The surface this nanobody covers is a patch of helices and connecting loops on a Fis family transcriptional regulator from Mycobacteroides abscessus.

Target: MESGIRNIVLRVVHEVGSVIAVDEISTEAIRAAVTADSGAFGVALEAASLEAAIDVWITQLSNRSFSPAQRARLILTVQRGTSPFTQEIRLLHAALLRASGFDANDAAVAAHDSGASFTDIGAVLGISRQAAGFRINKLKARYG

Starting nanobody: EVQLVESGGGLVQAGGSLRLSCVASGITIGDGYLAWYRQPPGNERDWVATIEDSTTNYADSVKGRFTVSRDNAKNTLYLQMNSLEPEDTATYYCWDKDNRIWGQGTLVTVSS

Predicted starting complex, target first:
Amino acid sequence: MESGIRNIVLRVVHEVGSVIAVDEISTEAIRAAVTADSGAFGVALEAASLEAAIDVWITQLSNRSFSPAQRARLILTVQRGTSPFTQEIRLLHAALLRASGFDANDAAVAAHDSGASFTDIGAVLGISRQAAGFRINKLKARYG
Amino acid sequence: EVQLVESGGGLVQAGGSLRLSCVASGITIGDGYLAWYRQPPGNERDWVATIEDSTTNYADSVKGRFTVSRDNAKNTLYLQMNSLEPEDTATYYCWDKDNRIWGQGTLVTVSS
């Protein structure tokens, strides 16, 4: 690829009647590929970010050692919402997503579904308790 | 003295109902975060239900069967438990997060 509009487009339009079409990125093909994916990328991203948040929790917050088997069990039980640590891990997950520039709404809803307070959700999202309550209640009403 | 006191636990057959009460003394339970937790024999405490401001919230295992409510005039938190199952057997605790105080618990035993 050459520089400049004449350089990039042009190198190719020097001759009358001889225009060489270059391969261009098709945004329509990209959009079709997203549709064909059927949301699999989003599911994988959620799972990977939660697993990473669990590893941060193990190392920074748990004050415990976890064997590989204990870690695998923790991941499963947090995913199901049945771990006694689910609430804190989901709050951390939301906080890490927000700090990294990602949408944290689903993680915040999951934290609330595990009993997290609006005060704690507000703290990790950088909003007031009242704003957290409004956001969570609105999100849950949309799903319900 | 500041305390939360649970009552209303006991032995009940599966399918039965119980109503737990948590009476606060020495503090006023307000619109803050109030919760019920339960500790099954030999297990850790599990979250059951929350009332925070006007929002109620429930663990999946109890949704549709349990109802949390608050009576501020009586300074009391309630848990109505219907369609009880043996898996609901636990010591039930109330918790006031804002005041950082737990009750002493009330035992619920659900027989098959």
């Amino acid at each position: 690829m050459e520089s400049g509009i004449r350089n990039i487009v042009l190198r190719v339009v020097h001759e009358v009647g001889s225009v060489i079409a270059v391969d261009e990125i098709s945004t329509e093909a990209i959009r079709a590929a997203v549709t064909a994916d059927s949301g699999a990328f989003g599911v994988a991203l959620e799972a990977a970010s939660l697993e990473a948040a669990i590893d941060v929790w193990i190392t920074q917050l748990s004050n415990r050692s976890f064997s590989p088997a204990q870690r695998a069990r923790l991941i499963l039980t947090v995913q199901r919402g049945t771990s006694p640590f689910t609430q804190e891990i989901r709050l951390l997950h939301a906080a890490l997503l927000r700090a990294s520039g990602f949408d944290a709404n689903d993680a915040a809803v999951a934290a609330h579904d595990s009993g997290a307070s609006f005060t704690d959700i507000g703290a990790v999202l950088g909003i007031s308790r009242q704003a957290a309550g409004f956001r969570i209640n609105k999100l849950k009403a949309r799903y319900g | 003295e500041v305390q939360l006191v649970e009552s209303g636990g006991g032995l009940v057959q599966a399918g039965g109902s119980l109503r737990l009460s948590c009476v606060a003394s020495g503090i006023t339970i307000g619109d803050g975060y109030l919760a019920w937790y339960r500790q099954p024999p030999g297990n850790e405490r599990d979250w059951v239900a929350t009332i925070e401001d006007s929002t109620t919230n429930y663990a999946d295992s109890v949704k549709g069967r349990f109802t949390v409510s608050r009576d501020n005039a009586k300074n009391t938190l309630y848990l109505q438990m219907n369609s009880l199952e043996p898996e609901d057997t636990a010591t039930y605790y109330c918790w006031d997060k804002d005041n950082r105080i737990w009750g002493q618990g009330t035992l619920v035993t659900v027989s098959s």

Every structure and effect described here is a model's prediction, plausible but untested by experiment. Residues are numbered sequentially along each chain, not by an antibody scheme. Edits are always to the binder, and each round is compared with the parent sequence, the best design so far.

## Round 1: Tyr33

Tyr33, in CDR1, hydrogen-bonds to the backbone of target Gly115 and rests against Gly115 and Ser117. Would Tyr33→Ser count as affinity maturation? No, predicted affinity erodes sharply, and no reliable pose emerges. Serine keeps a hydroxyl but probably lacks the reach.

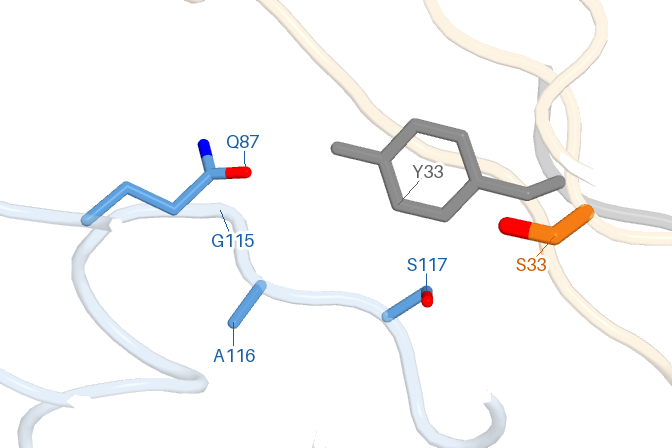
Tyr33→Ser near target Gly115 and Ser117, with the old side chain gray, the new one orange and target residues blue. Dashes in these pictures mark polar contacts in a single prediction; the discussion ignores those that don't recur across predictions.

## Round 2: Tyr33

Would Tyr33→Arg, at the same contact with target Gly115 and Ser117, hurt the binder's grip? Yes, the modelled grip weakens greatly, leaving the placement uncertain. Arginine is long and donates hydrogen bonds, but its flexible, charged chain may be a poor substitute for a ring.

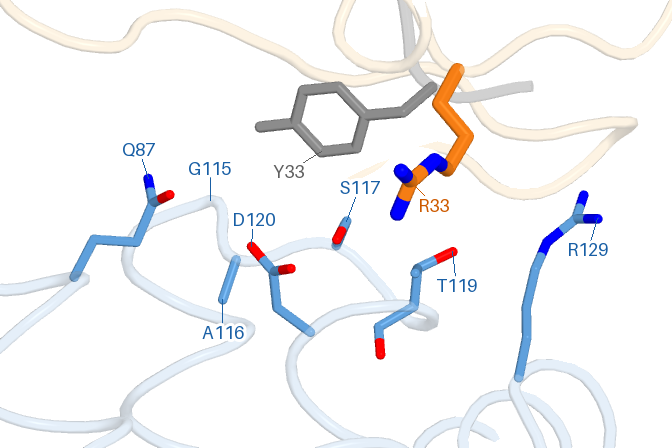
Tyr33→Arg, overlaid on the parent's pose, near target Gly115, Ser117 and Asp120.

## Round 3: Asn57

Asn57, in CDR2, lies against target His112 and hydrogen-bonds to its backbone. Does Asn57→Met leave the target bound more firmly? No, less firmly in the prediction. Methionine touches target His112 and Gly115, but the backbone bond disappears, as does binder Thr55's bond to target Asn137. Nonpolar contact apparently cannot compensate.

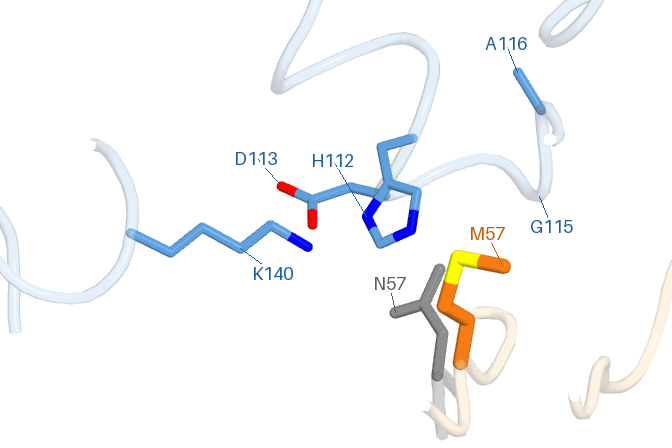
Asn57→Met near target His112 and Gly115.

## Round 4: Gly32 and Glu52

Gly32, in CDR1, grazes target Arg129. Glu52, in CDR2, sits against target Ser117 and Phe118 and hydrogen-bonds to the latter's backbone. Does Gly32→Tyr + Glu52→Met at least match the parent sequence? No, predicted binding falls far short, with no settled pose. Either added bulk or the lost carboxylate could be responsible.

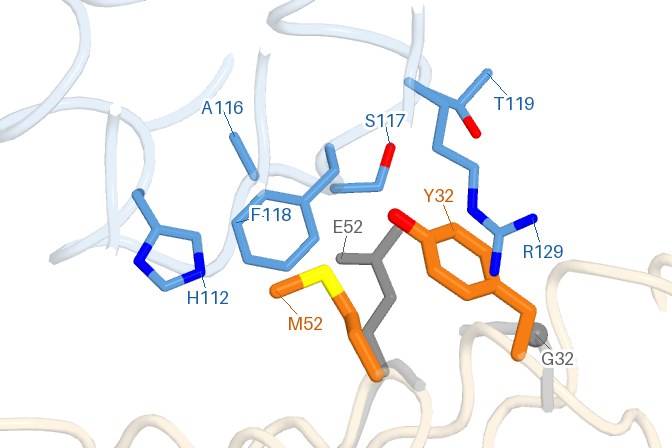
Gly32→Tyr + Glu52→Met, overlaid on the parent's pose, near target Ser117, Phe118 and Arg129.

## Round 5: Tyr58 and Lys97

Tyr58, in CDR2, only brushes target Asp113, while Lys97, in CDR3, contacts target Ser117 and forms a salt bridge with Asp120. Would Tyr58→Gln + Lys97→Leu mature affinity? No, computed affinity drops steeply, and the model cannot place the binder reliably. Leucine cannot form the salt bridge, a plausible cause, though Gln58 may contribute.

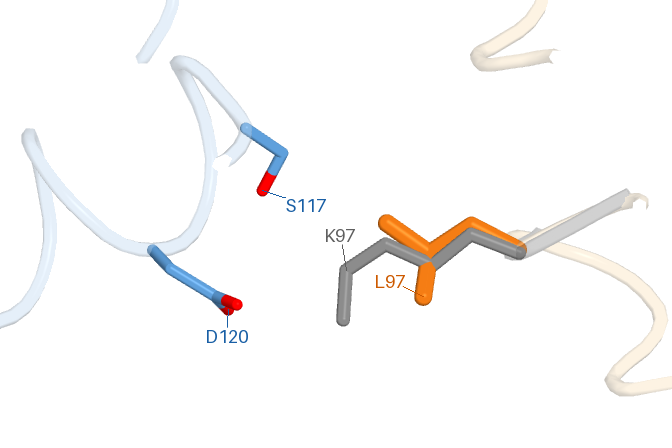
Lys97→Leu, overlaid on the parent's pose, near target Ser117 and Asp120.

## Round 6: Thr55

Thr55, in CDR2, leans on target Phe118 and hydrogen-bonds to Asn137. Would Thr55→Lys loosen the binder's hold? Yes, binding is expected to weaken. Lysine makes neither interaction and merely skims target Asn137, so a long, positive side chain seems ill suited here.

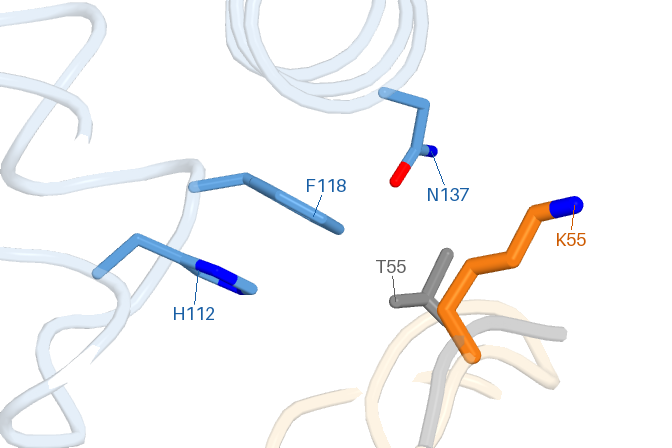
Thr55→Lys near target Phe118 and Asn137.

## Round 7: Thr50

Thr50, in CDR2, makes glancing contact with target Gly115. Is the target held more firmly with Thr50→Asp? No, far less firmly by prediction, and the docking becomes uncertain. So light a contact explains little, but burying a charge beside the target's loop could be costly.

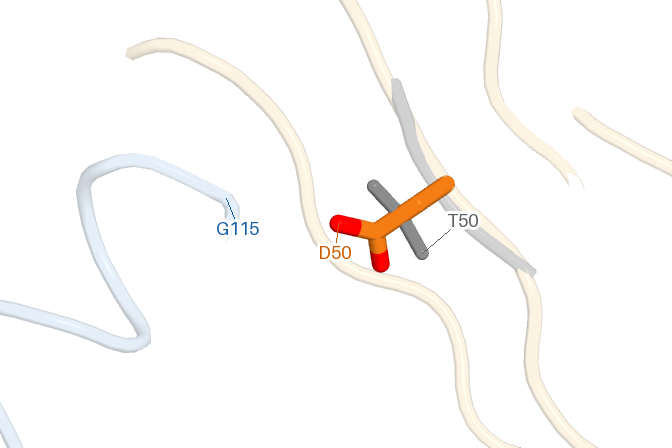
Thr50→Asp, overlaid on the parent's pose, near target Gly115.

## Round 8: Asn57

Asn57→Pro replaces the amide that bonds to target His112's backbone. Does this variant clear the bar set by the parent sequence? No, its predicted binding falls short. Proline contacts target His112 and Asp113, binder Glu52 gains a salt bridge to target Arg129, and binder Thr55 trades its bond with target Asn137 for contact and a bond with His112. As with methionine, losing the backbone bond may outweigh the gains.

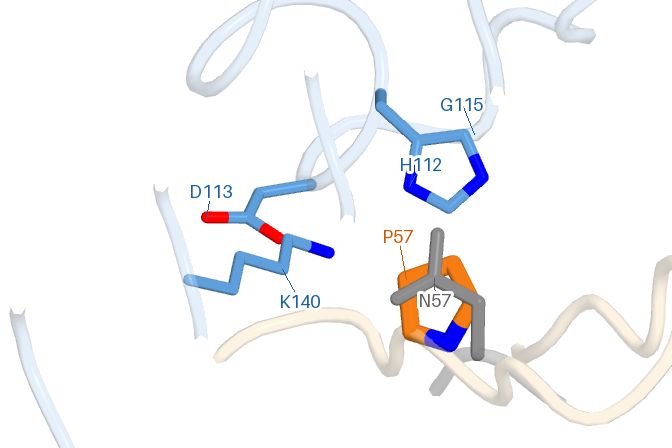
Asn57→Pro near target His112 and Asp113.

## Round 9: Tyr33

Tyr33→Phe keeps the ring that lies on target Gly115 and Ser117 but removes its hydroxyl. Is that an affinity-maturing change? No, modelled affinity erodes severely, and no dependable pose remains. This suggests that the hydroxyl, and its bond to the target's Gly115 backbone, matter in their own right.

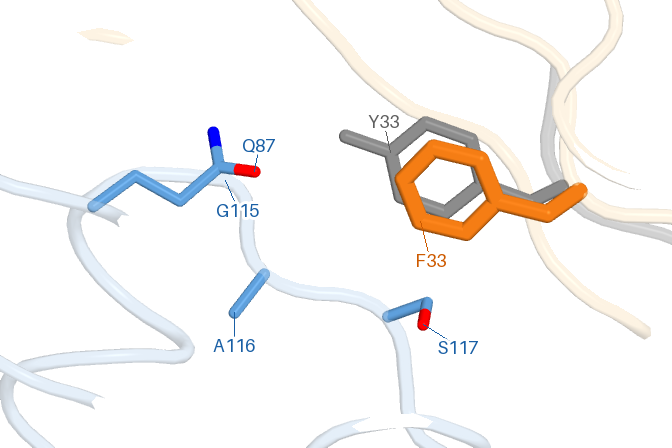
Tyr33→Phe near target Gly115 and Ser117.

## Round 10: Ile29 and Ser54

Neither Ile29, in CDR1, nor Ser54, in CDR2, touches the target consistently. Would Ile29→Leu + Ser54→Asp hurt the grip? No, the predicted grip improves, and both edits enter the parent sequence. Neither new residue makes steady contact either, so contacts do not explain the gain, and neither edit can take sole credit.

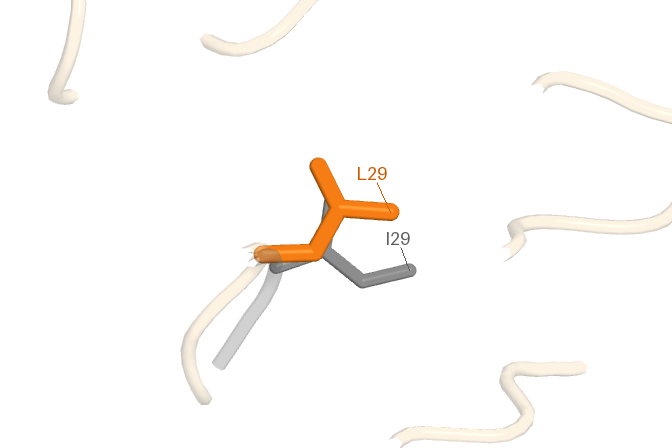
Ile29→Leu, with no target residue close enough to draw.

## Round 11: Glu52

Glu52→Gln neutralizes the residue that meets target Ser117 and bonds to Phe118's backbone. Does it leave the target more firmly bound? No, much less firmly in the model, which finds no convincing arrangement. Glutamine is nearly the same shape, so the carboxylate probably matters, perhaps as a stronger hydrogen-bond acceptor.

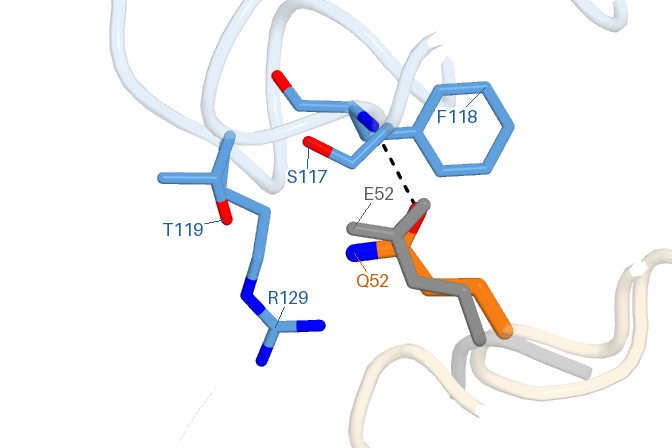
Glu52→Gln near target Ser117, Phe118 and Arg129.

## Round 12: Thr55 and Lys97

Thr55 engages target Phe118 and Asn137, and Lys97 engages target Ser117 and Asp120. Is Thr55→Tyr + Lys97→Tyr at least as good as the parent sequence? No, predicted binding is far poorer, and the pose is unresolved. Lys97's charge is again gone, though a bulky ring at 55 could also interfere.

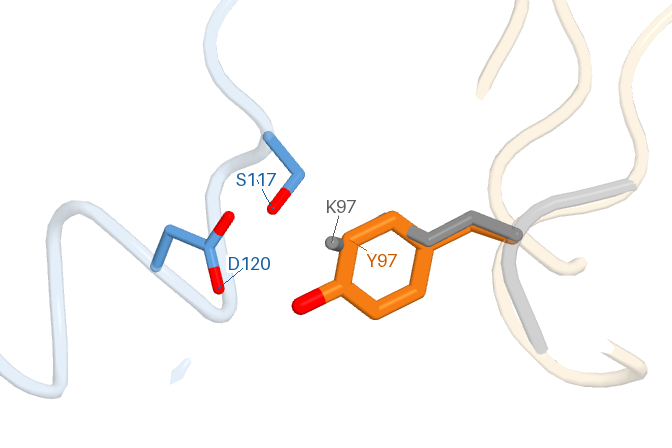
Lys97→Tyr, overlaid on the parent's pose, near target Ser117 and Asp120.

## Round 13: Asp31 and Tyr33

Asp31, in CDR1, lightly touches target Arg129, while Tyr33 bonds to target Gly115. Would Asp31→Phe + Tyr33→Asn mature affinity? No, expected affinity falls heavily, with no trustworthy pose. Losing the tyrosine could suffice, given earlier rounds, but the two effects cannot be separated.

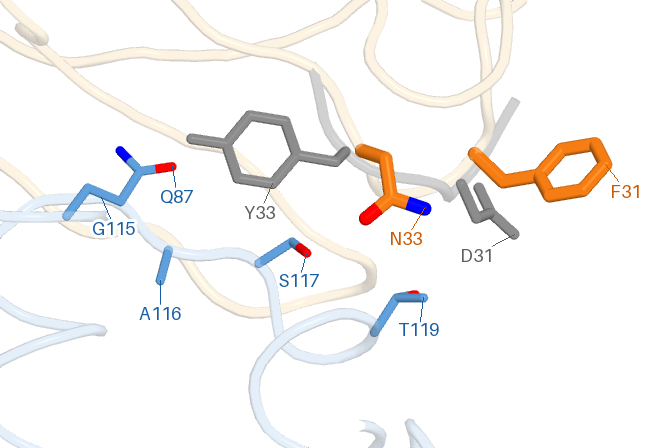
Asp31→Phe + Tyr33→Asn, overlaid on the parent's pose, near target Gly115 and Ser117.

## Round 14: Asp31 and Thr56

Asp31 grazes target Arg129, and Thr56, in CDR2, has no regular partner. Would Asp31→Ser + Thr56→Glu weaken the hold? No, it is predicted to strengthen, and the parent sequence takes both edits.

Neither new residue contacts the target steadily. In the binder's framework, however, Glu44 gains a salt bridge to target Arg64 and contact with Phe85, and Asp46 meets target Pro84. Binder Thr55 loses target Phe118 and Asn137, while binder Asn57 keeps only its backbone bond to target His112. A small shift toward the framework contacts may explain the gain.

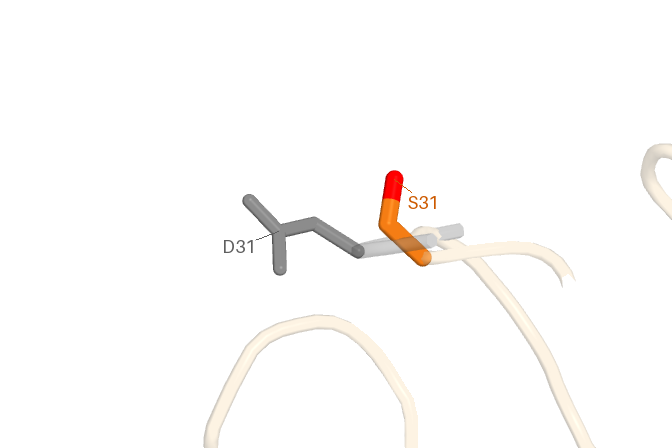
Asp31→Ser, with no target residue close enough to draw.

## Round 15: Tyr33

Tyr33 now rests on target Ser117 and still bonds to Gly115. Does Tyr33→His secure the target more firmly? No, the computed hold is far weaker, and the binder's position is unclear. Histidine offers a polar ring but is probably too short to reproduce the bond.

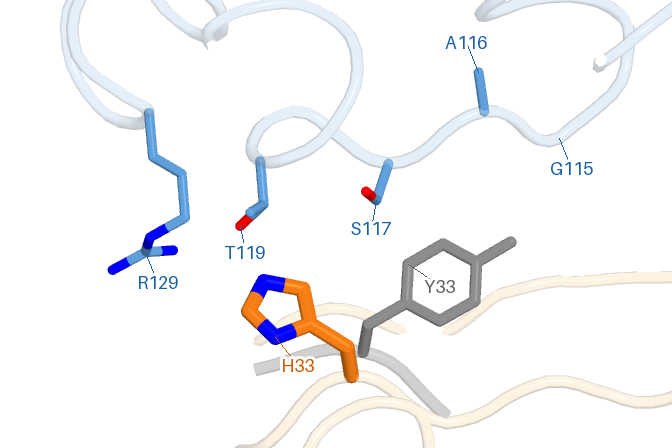
Tyr33→His, overlaid on the parent's pose, near target Gly115 and Ser117.

## Round 16: Tyr33 and Asn57

Tyr33 and Asn57 bond to the target's backbone at Gly115 and His112, respectively. Does Tyr33→Met + Asn57→Ser measure up to the parent sequence? No, predicted binding misses by a wide margin, without a credible pose. Both bonds are probably disrupted, though each edit's share is unknown.

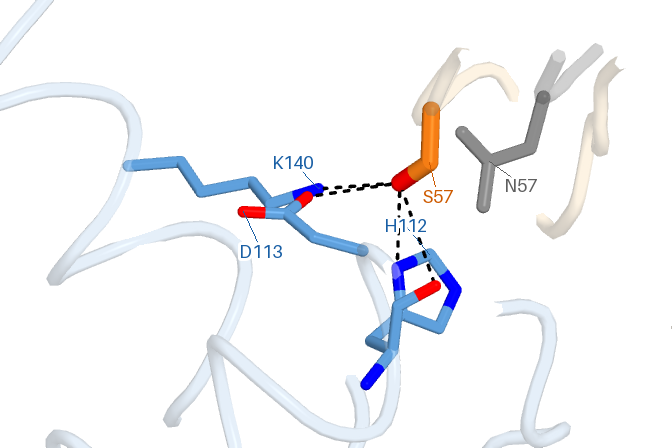
Asn57→Ser near target His112 and Asp113.

## Round 17: Gly32

Gly32 now has no steady contact with the target. Would Gly32→Asn be an affinity-maturing change? Yes, predicted affinity rises, and the edit is kept. Asparagine settles against target Arg129, likely adding a modest polar surface where glycine has no side chain to offer.

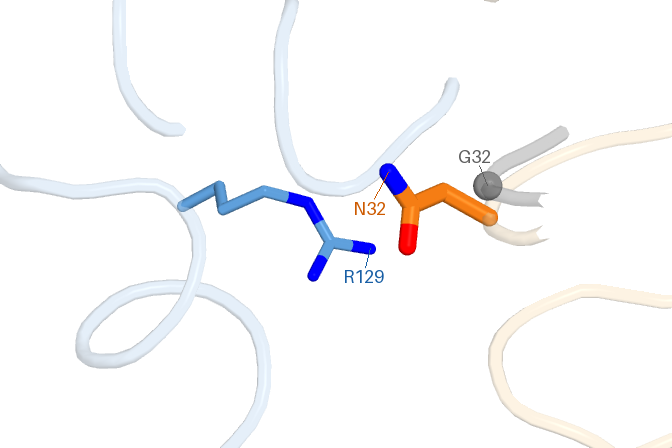
Gly32→Asn beside target Arg129.

## The resulting design

The best design carries Ile29→Leu + Asp31→Ser + Gly32→Asn + Ser54→Asp + Thr56→Glu. Its predicted binding is far better than the starting nanobody's, and its interface is modelled with confidence.

Final nanobody: EVQLVESGGGLVQAGGSLRLSCVASGITLGSNYLAWYRQPPGNERDWVATIEDDTENYADSVKGRFTVSRDNAKNTLYLQMNSLEPEDTATYYCWDKDNRIWGQGTLVTVSS

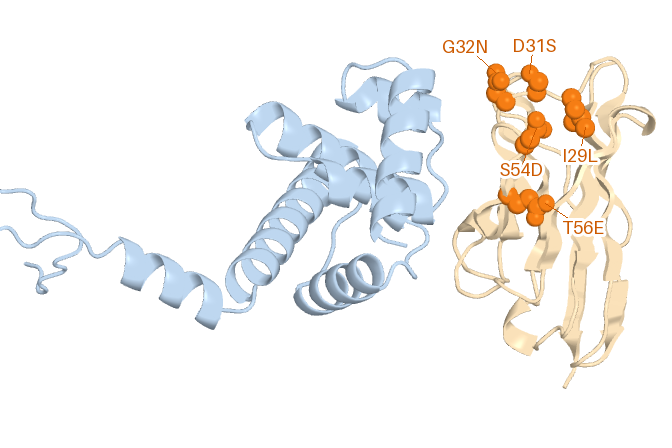
The final complex, with the target pale blue, the binder pale orange and side chains that differ from the start as orange spheres.

## What this target wants

The predictions favor precise polar contacts along the target's stretch from His112 to Asp120. The binder needs tyrosine's ring and hydroxyl at 33 for Gly115, a glutamate at 52 for Phe118's backbone and His112, and an asparagine at 57 for His112's backbone. Lys97 appears worth keeping opposite target Asp120, although it changes only in paired edits.

Around this core, target Arg129 takes a salt bridge from binder Asp53 and contact from binder Asn32. The framework contributes too: binder Trp47 covers target Asp113 through Gly115, binder Tyr37 bonds to target Gln87, and binder Glu44 and Asp46 together engage target Arg64, Pro84 and Phe85.

The predictions argue against replacing Tyr33, Glu52 or Asn57, even with close relatives in the case of the first two, and against aspartate at 50 or lysine at 55. They favor leaving the core intact and making modest changes at its rim.